The starting design is a nanobody of 113 residues, modelled against a DUF1330 domain-containing protein from Halioxenophilus aromaticivorans. Every structure and binding effect discussed here is calculated, and none is measured.

Target: MLHDLQKTQEMNNMTAYIIFTRENSIQDEKAMDQYSTMTRQAPKDPNLKPLVIYGDVRSLEGSTPDGVIILQFPDREKAESWYFSEDYQKAIPWRKKAADYRAFIVDGLG

Starting nanobody: DVQLQASGGGSVQAGGSLRLSCVASQNWSDFYWMGWYRQVPGSQRERVALIGYDIIDYAGSVEGRFTISRDNAKNSIYLQMNNLKPEDSAVYYCRARSYRSYWGQGTQVTVSS

Residues are numbered sequentially along each chain, with no antibody numbering scheme. The binder's Tyr32 and Trp33 (CDR1) and Tyr53 (CDR2) gather around the target's Ile53. Its framework Tyr37 hydrogen-bonds to the target's Asp56, with which Arg95 of CDR3 forms a salt bridge. Further along CDR3, Arg97 lies against the target's Tyr54, close to the like charge of target Arg22. The binder's Tyr99 rests among the target's Ile26, Met32, Ser36 and Tyr54, hydrogen-bonding to Asp33 and, through its backbone, to Arg22.

The first round makes R95K and Y99F in CDR3, and the variant is predicted to behave much like the starting design. Lysine keeps the salt bridge to the target's Asp56. Phenylalanine gives up the hydrogen bond to target Asp33 and the contact with Ser36, so the tyrosine hydroxyl seems dispensable here. The starting design remains the current lead.

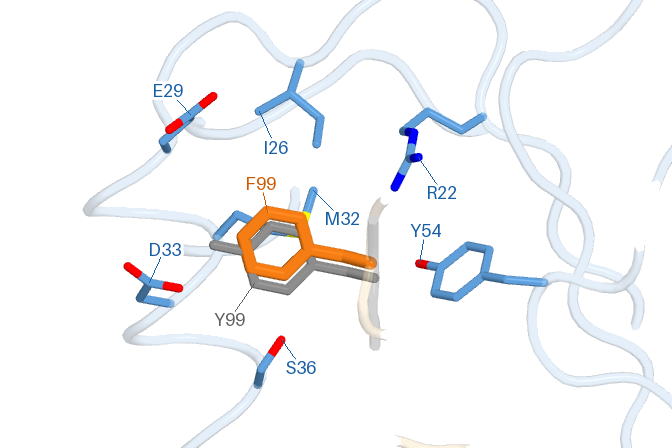
Y99F near the target's Met32, Asp33 and Tyr54, with the old side chain gray, the new one orange and target residues blue. The close-ups each come from a single predicted structure, whose polar contacts are dashed; the text counts only contacts that most of the models share.

For W28L and S29D, both in CDR1, the computed change in binding is an increase. Position 28 has no lasting target contact with either residue, and position 29 only grazes the target's Arg40. A negative charge near that arginine may help, but the contacts do not explain the gain. Both mutations are carried forward.

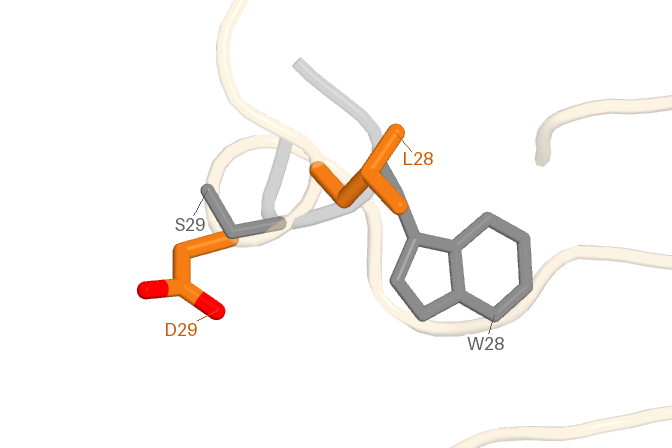
S29D and W28L, with no target residue near enough to draw.

With R95Y and S98I in CDR3, predicted affinity falls far below the current lead's. The variant cannot be placed reliably on the target, so its contacts are unknown. Tyrosine cannot supply the charge that Arg95 offers the target's Asp56, and isoleucine adds bulk where Ser98 only brushed target Tyr54. Either could be responsible.

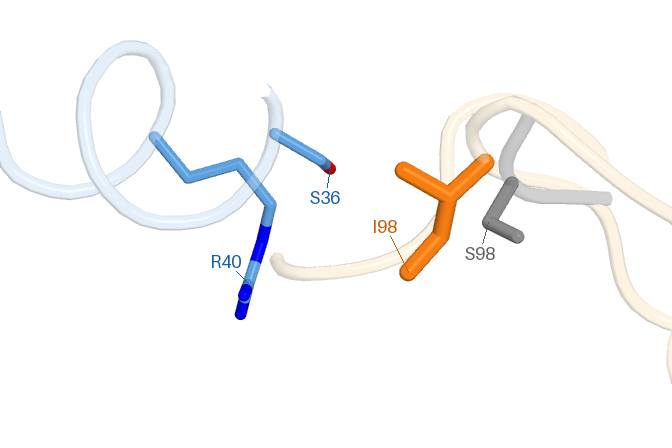
S98I with the target's Ser36 and Arg40.

The CDR3 mutations R95S, R97Q and S98F have a strongly unfavorable predicted effect, again leaving no trustworthy pose. Glutamine removes the like charge beside the target's Arg22, but any relief is apparently outweighed by losing the partner for target Asp56, enlarging position 98, or both.

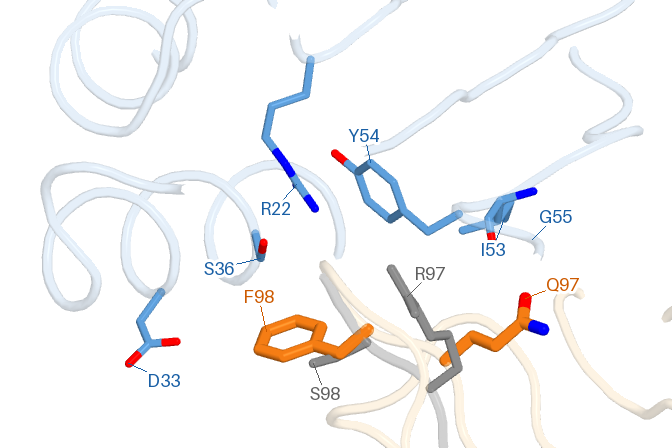
R97Q and S98F near the target's Arg22, Ser36 and Tyr54.

The variant with I55T and D57T in CDR2 and Y99P in CDR3 is modelled as an improved binder. Neither CDR2 position holds a steady target contact, before or after. Proline keeps the backbone hydrogen bond to the target's Arg22 and nestles against Met32, Ser36 and Tyr54, giving up Ile26 and Asp33. Meanwhile the binder's Arg100 reaches target Ile26, its Asp30 meets target Arg40, and its Tyr37 regains a lapsed hydrogen bond to target Asp56. A compact, rigid proline may set the loop and leave room for its neighbor, though its share of the gain is not isolated. All three mutations join the current lead.

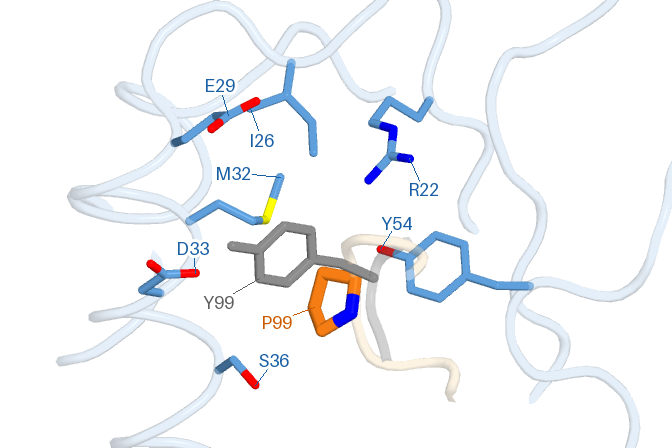
Y99P among the target's Arg22, Met32, Ser36 and Tyr54.

For Y32E in CDR1 and R100Y in CDR3, the predicted change is a decrease in binding. In the current lead, Arg100 forms salt bridges with the target's Glu29 and Asp33; tyrosine still touches target Ile26 and Glu29 but cannot pair with the charges. The binder's Glu32 keeps target Ile53 and loses Tyr54. Contacts also vanish between binder Asp30 and target Arg40, and between binder Pro99 and target Ser36.

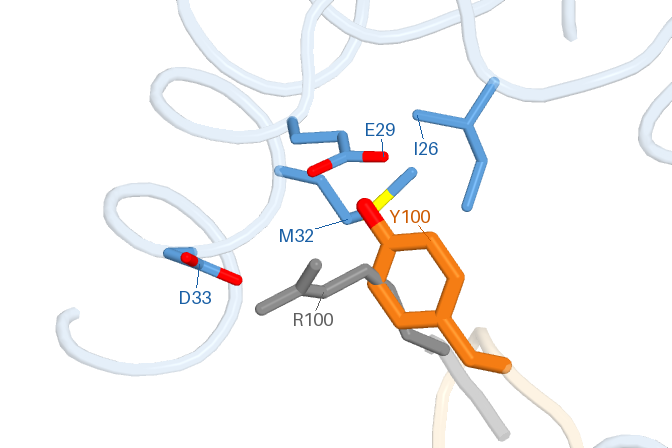
R100Y beside the target's Ile26, Glu29, Met32 and Asp33.

With Y53S in CDR2 and R97E in CDR3, computed affinity declines. Glutamate removes the like charge near the target's Arg22 and stays against target Tyr54, but loses the hydrogen bond to that residue's backbone. Position 53 has no steady contact in either model, while the binder's Trp33 gains packing against target Ile53. The lost hydrogen bond may matter, or serine may support CDR2 less well.

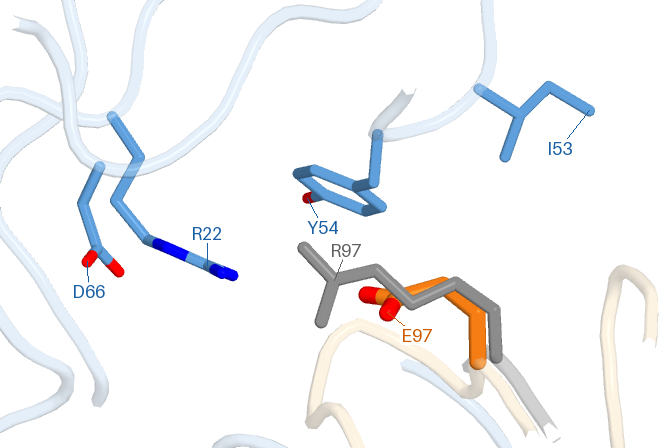
R97E with the target's Arg22, Ile53, Tyr54 and Asp66.

R95G with P99N, both in CDR3, is predicted to be very unfavorable, and no dependable pose emerges. Glycine leaves the target's Asp56 without its salt bridge, and asparagine replaces the ring that lay against target Met32 and Tyr54. Both probably loosen the loop as well.

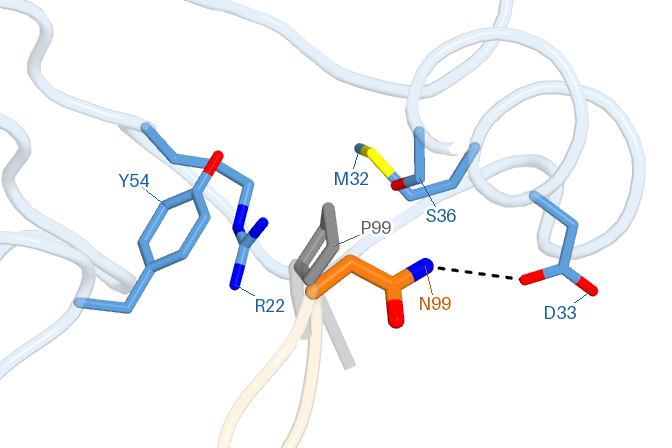
P99N near the target's Arg22, Met32 and Tyr54.

The variant with Y53F in CDR2 and P99Y in CDR3 is expected to bind about as well as the current lead, which is kept. Phe53 only skims the target's Lys44. Tyr99 recovers target Ile26 and the hydrogen bond to Asp33, but binder Arg100 loses Ile26 and binder Asp30 loses target Arg40. Gains and losses appear to cancel.

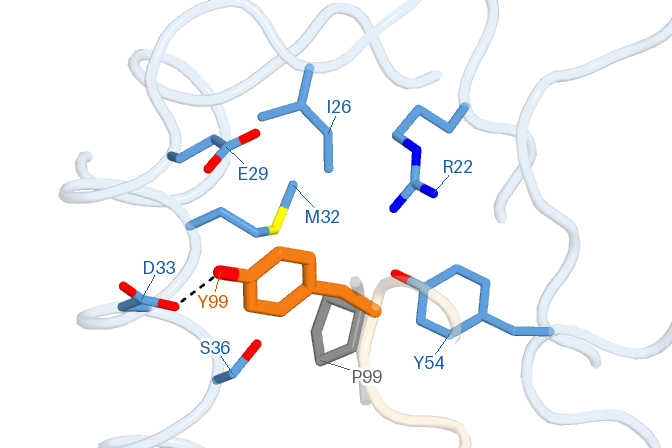
P99Y with the target's Ile26, Met32, Asp33 and Tyr54.

For M34V in CDR1 and S101D in CDR3, predicted binding increases. Neither position has a steady target contact before or after, and the binder's Arg97 even loses its hydrogen bond to the backbone of target Tyr54. The contacts leave this gain unexplained; an effect on loop shape is one possibility. Both mutations enter the current lead.

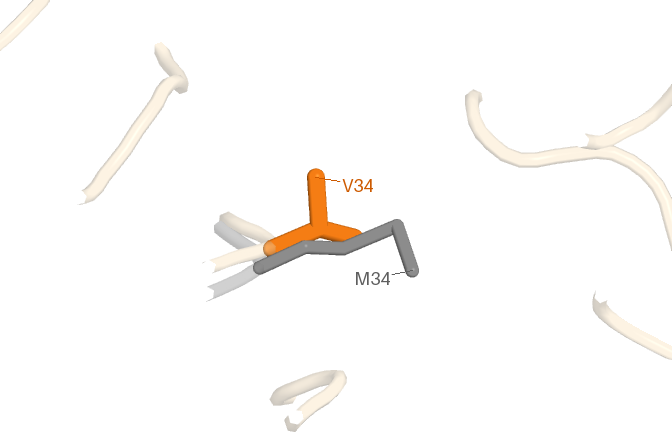
M34V, with no target residue within drawing range.

With Y32M in CDR1 and R95H and S98W in CDR3, modelled affinity drops steeply and the pose becomes uncertain. Histidine is short and mostly neutral, a poor substitute opposite the target's Asp56. The variant also removes the ring against target Ile53 and Tyr54 and greatly enlarges position 98, so the cost cannot be assigned.

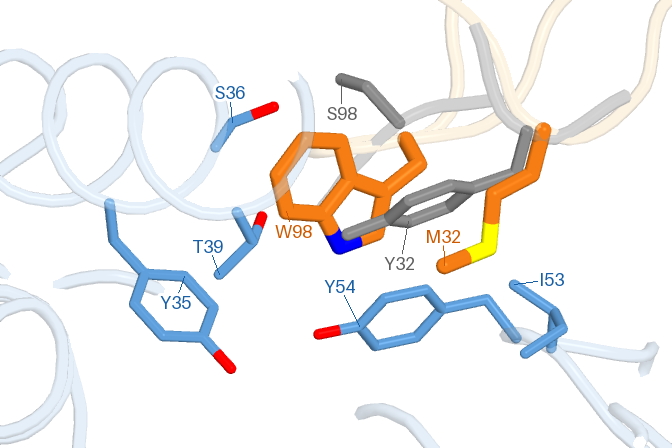
Y32M and S98W, overlaid on the earlier design's pose, near the target's Ser36, Ile53 and Tyr54.

The predicted effect of S98N and P99Y in CDR3 is strongly unfavorable. Asn98, like serine, hardly reaches the target's Tyr54, and Tyr99 again adds target Ile26 and Asp33. Elsewhere, binder Asp30 parts from target Arg40 and binder Tyr37 loses its hydrogen bond to target Asp56. Extra local contacts may come at the price of how the whole nanobody sits.

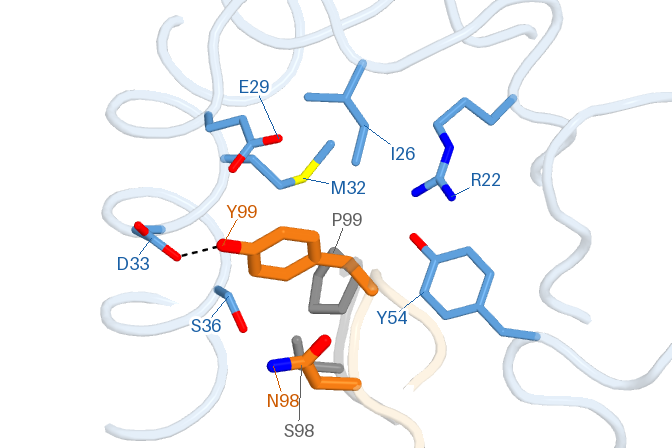
P99Y and S98N near the target's Met32, Asp33, Ser36 and Tyr54.

The variant with R95V, P99I and R100K, all in CDR3, is modelled as a severely compromised binder with no credible placement. Lysine keeps the charge at position 100, but isoleucine lacks proline's backbone constraint and valine cannot pair with the target's Asp56. The recurring loss of that salt bridge is the likeliest cause.

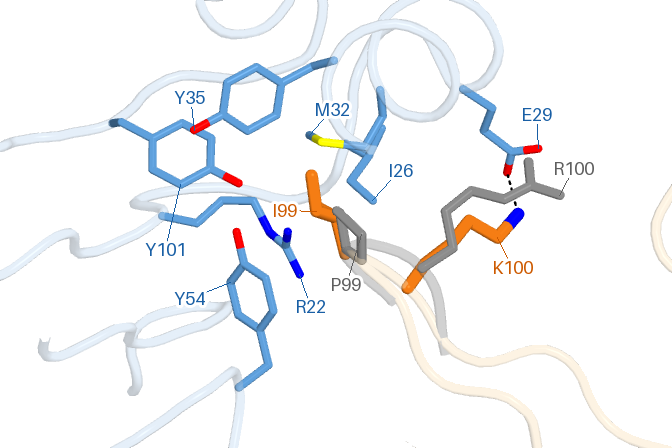
P99I and R100K near the target's Arg22, Ile26, Glu29 and Met32.

When Y53F and P99Y are repeated on the lead that now carries Val34 and Asp101, predicted binding decreases. Here the binder's Tyr53 lies against the target's Pro50 and Ile53, and phenylalanine does the same. Tyr99 makes its usual contacts, while the links from binder Asp30 to target Arg40 and from binder Tyr37 to target Asp56 are lost. A pair that was neutral in one background can be costly in another. The milder drop than with S98N and P99Y also hints that Asn98 carries its own penalty.

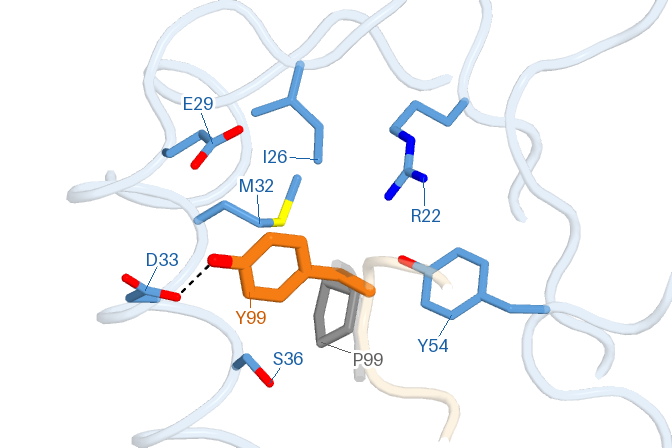
P99Y among the target's Arg22, Ile26, Asp33 and Tyr54.

With P99W and R100H in CDR3, computed affinity declines sharply. Tryptophan reaches the target's Ile26, Glu29 and Asp33 and keeps Met32, but loses Ser36, Tyr54 and the backbone hydrogen bond to Arg22. The binder's His100 holds no steady contact, so the salt bridges to target Glu29 and Asp33 disappear. Binder Tyr37 also leaves target Asp56, and binder Asp30 loses its packing against target Arg40. The large ring may displace the loop.

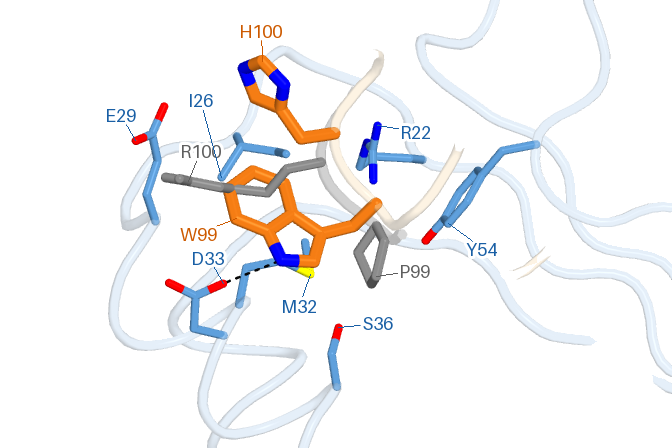
P99W and R100H near the target's Ile26, Glu29, Met32 and Asp33.

Y32S in CDR1 with R100K in CDR3 has an unfavorable predicted effect. Lysine preserves the salt bridges to the target's Glu29 and Asp33 but loses Ile26, while serine keeps target Ile53 and loses Tyr54. Binder Arg97 regains its hydrogen bond to the backbone of target Tyr54, yet the result suggests that packing matters alongside charge.

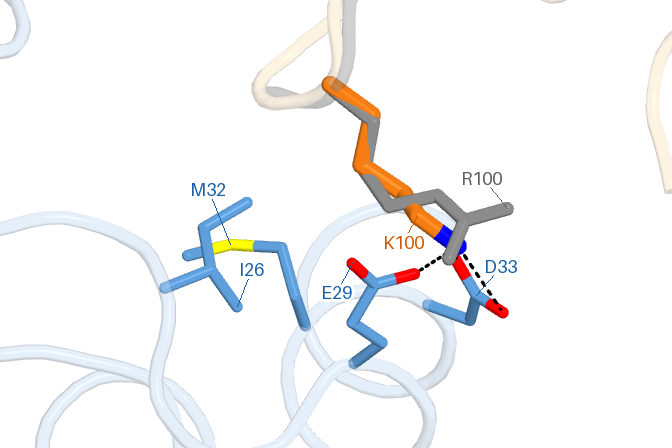
R100K with the target's Ile26, Glu29, Met32 and Asp33.

The best design overall carries W28L, S29D, M34V, I55T, D57T, Y99P and S101D. It is predicted to bind far better than the start, with a confidently modelled interface.

Final nanobody: DVQLQASGGGSVQAGGSLRLSCVASQNLDDFYWVGWYRQVPGSQRERVALIGYDTITYAGSVEGRFTISRDNAKNSIYLQMNNLKPEDSAVYYCRARSPRDYWGQGTQVTVSS

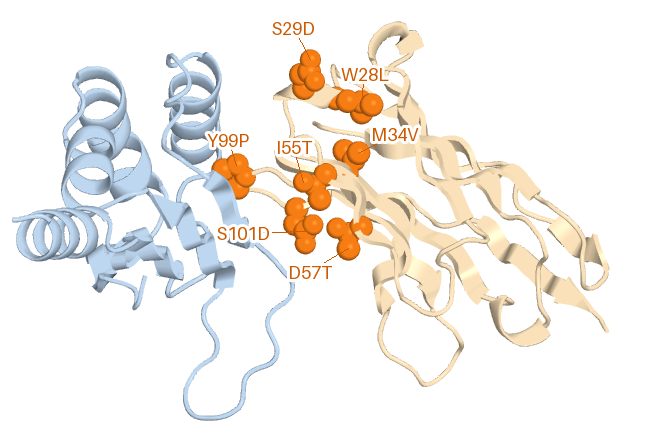
The final complex, with the target pale blue, the binder pale orange and side chains that differ from the start as orange spheres.

The predictions favor a binder that answers this target's charges: arginine, or perhaps lysine, at position 95 for the target's Asp56, supported by Tyr37; arginine at 100 for the target's Glu29, Asp33 and Ile26; and aspartate at 30 for the target's Arg40. Around the target's Pro50, Ile53 and Tyr54, they favor keeping the binder's aromatic Tyr32, Trp33 and Tyr53, along with Arg97 despite its like-charged neighbor. At binder position 99 they favor proline, which fits against the target's Met32, Ser36 and Tyr54 and keeps the backbone bond to Arg22, although tyrosine and phenylalanine are tolerated in some backgrounds.

They argue against losing the positive charge at 95 or 100, enlarging Ser98, removing the ring at 32, or placing tryptophan at 99. Since every round combines mutations, these preferences are inferred from patterns. Positions with little or no target contact also deserve attention, as some predicted gains come from those alone.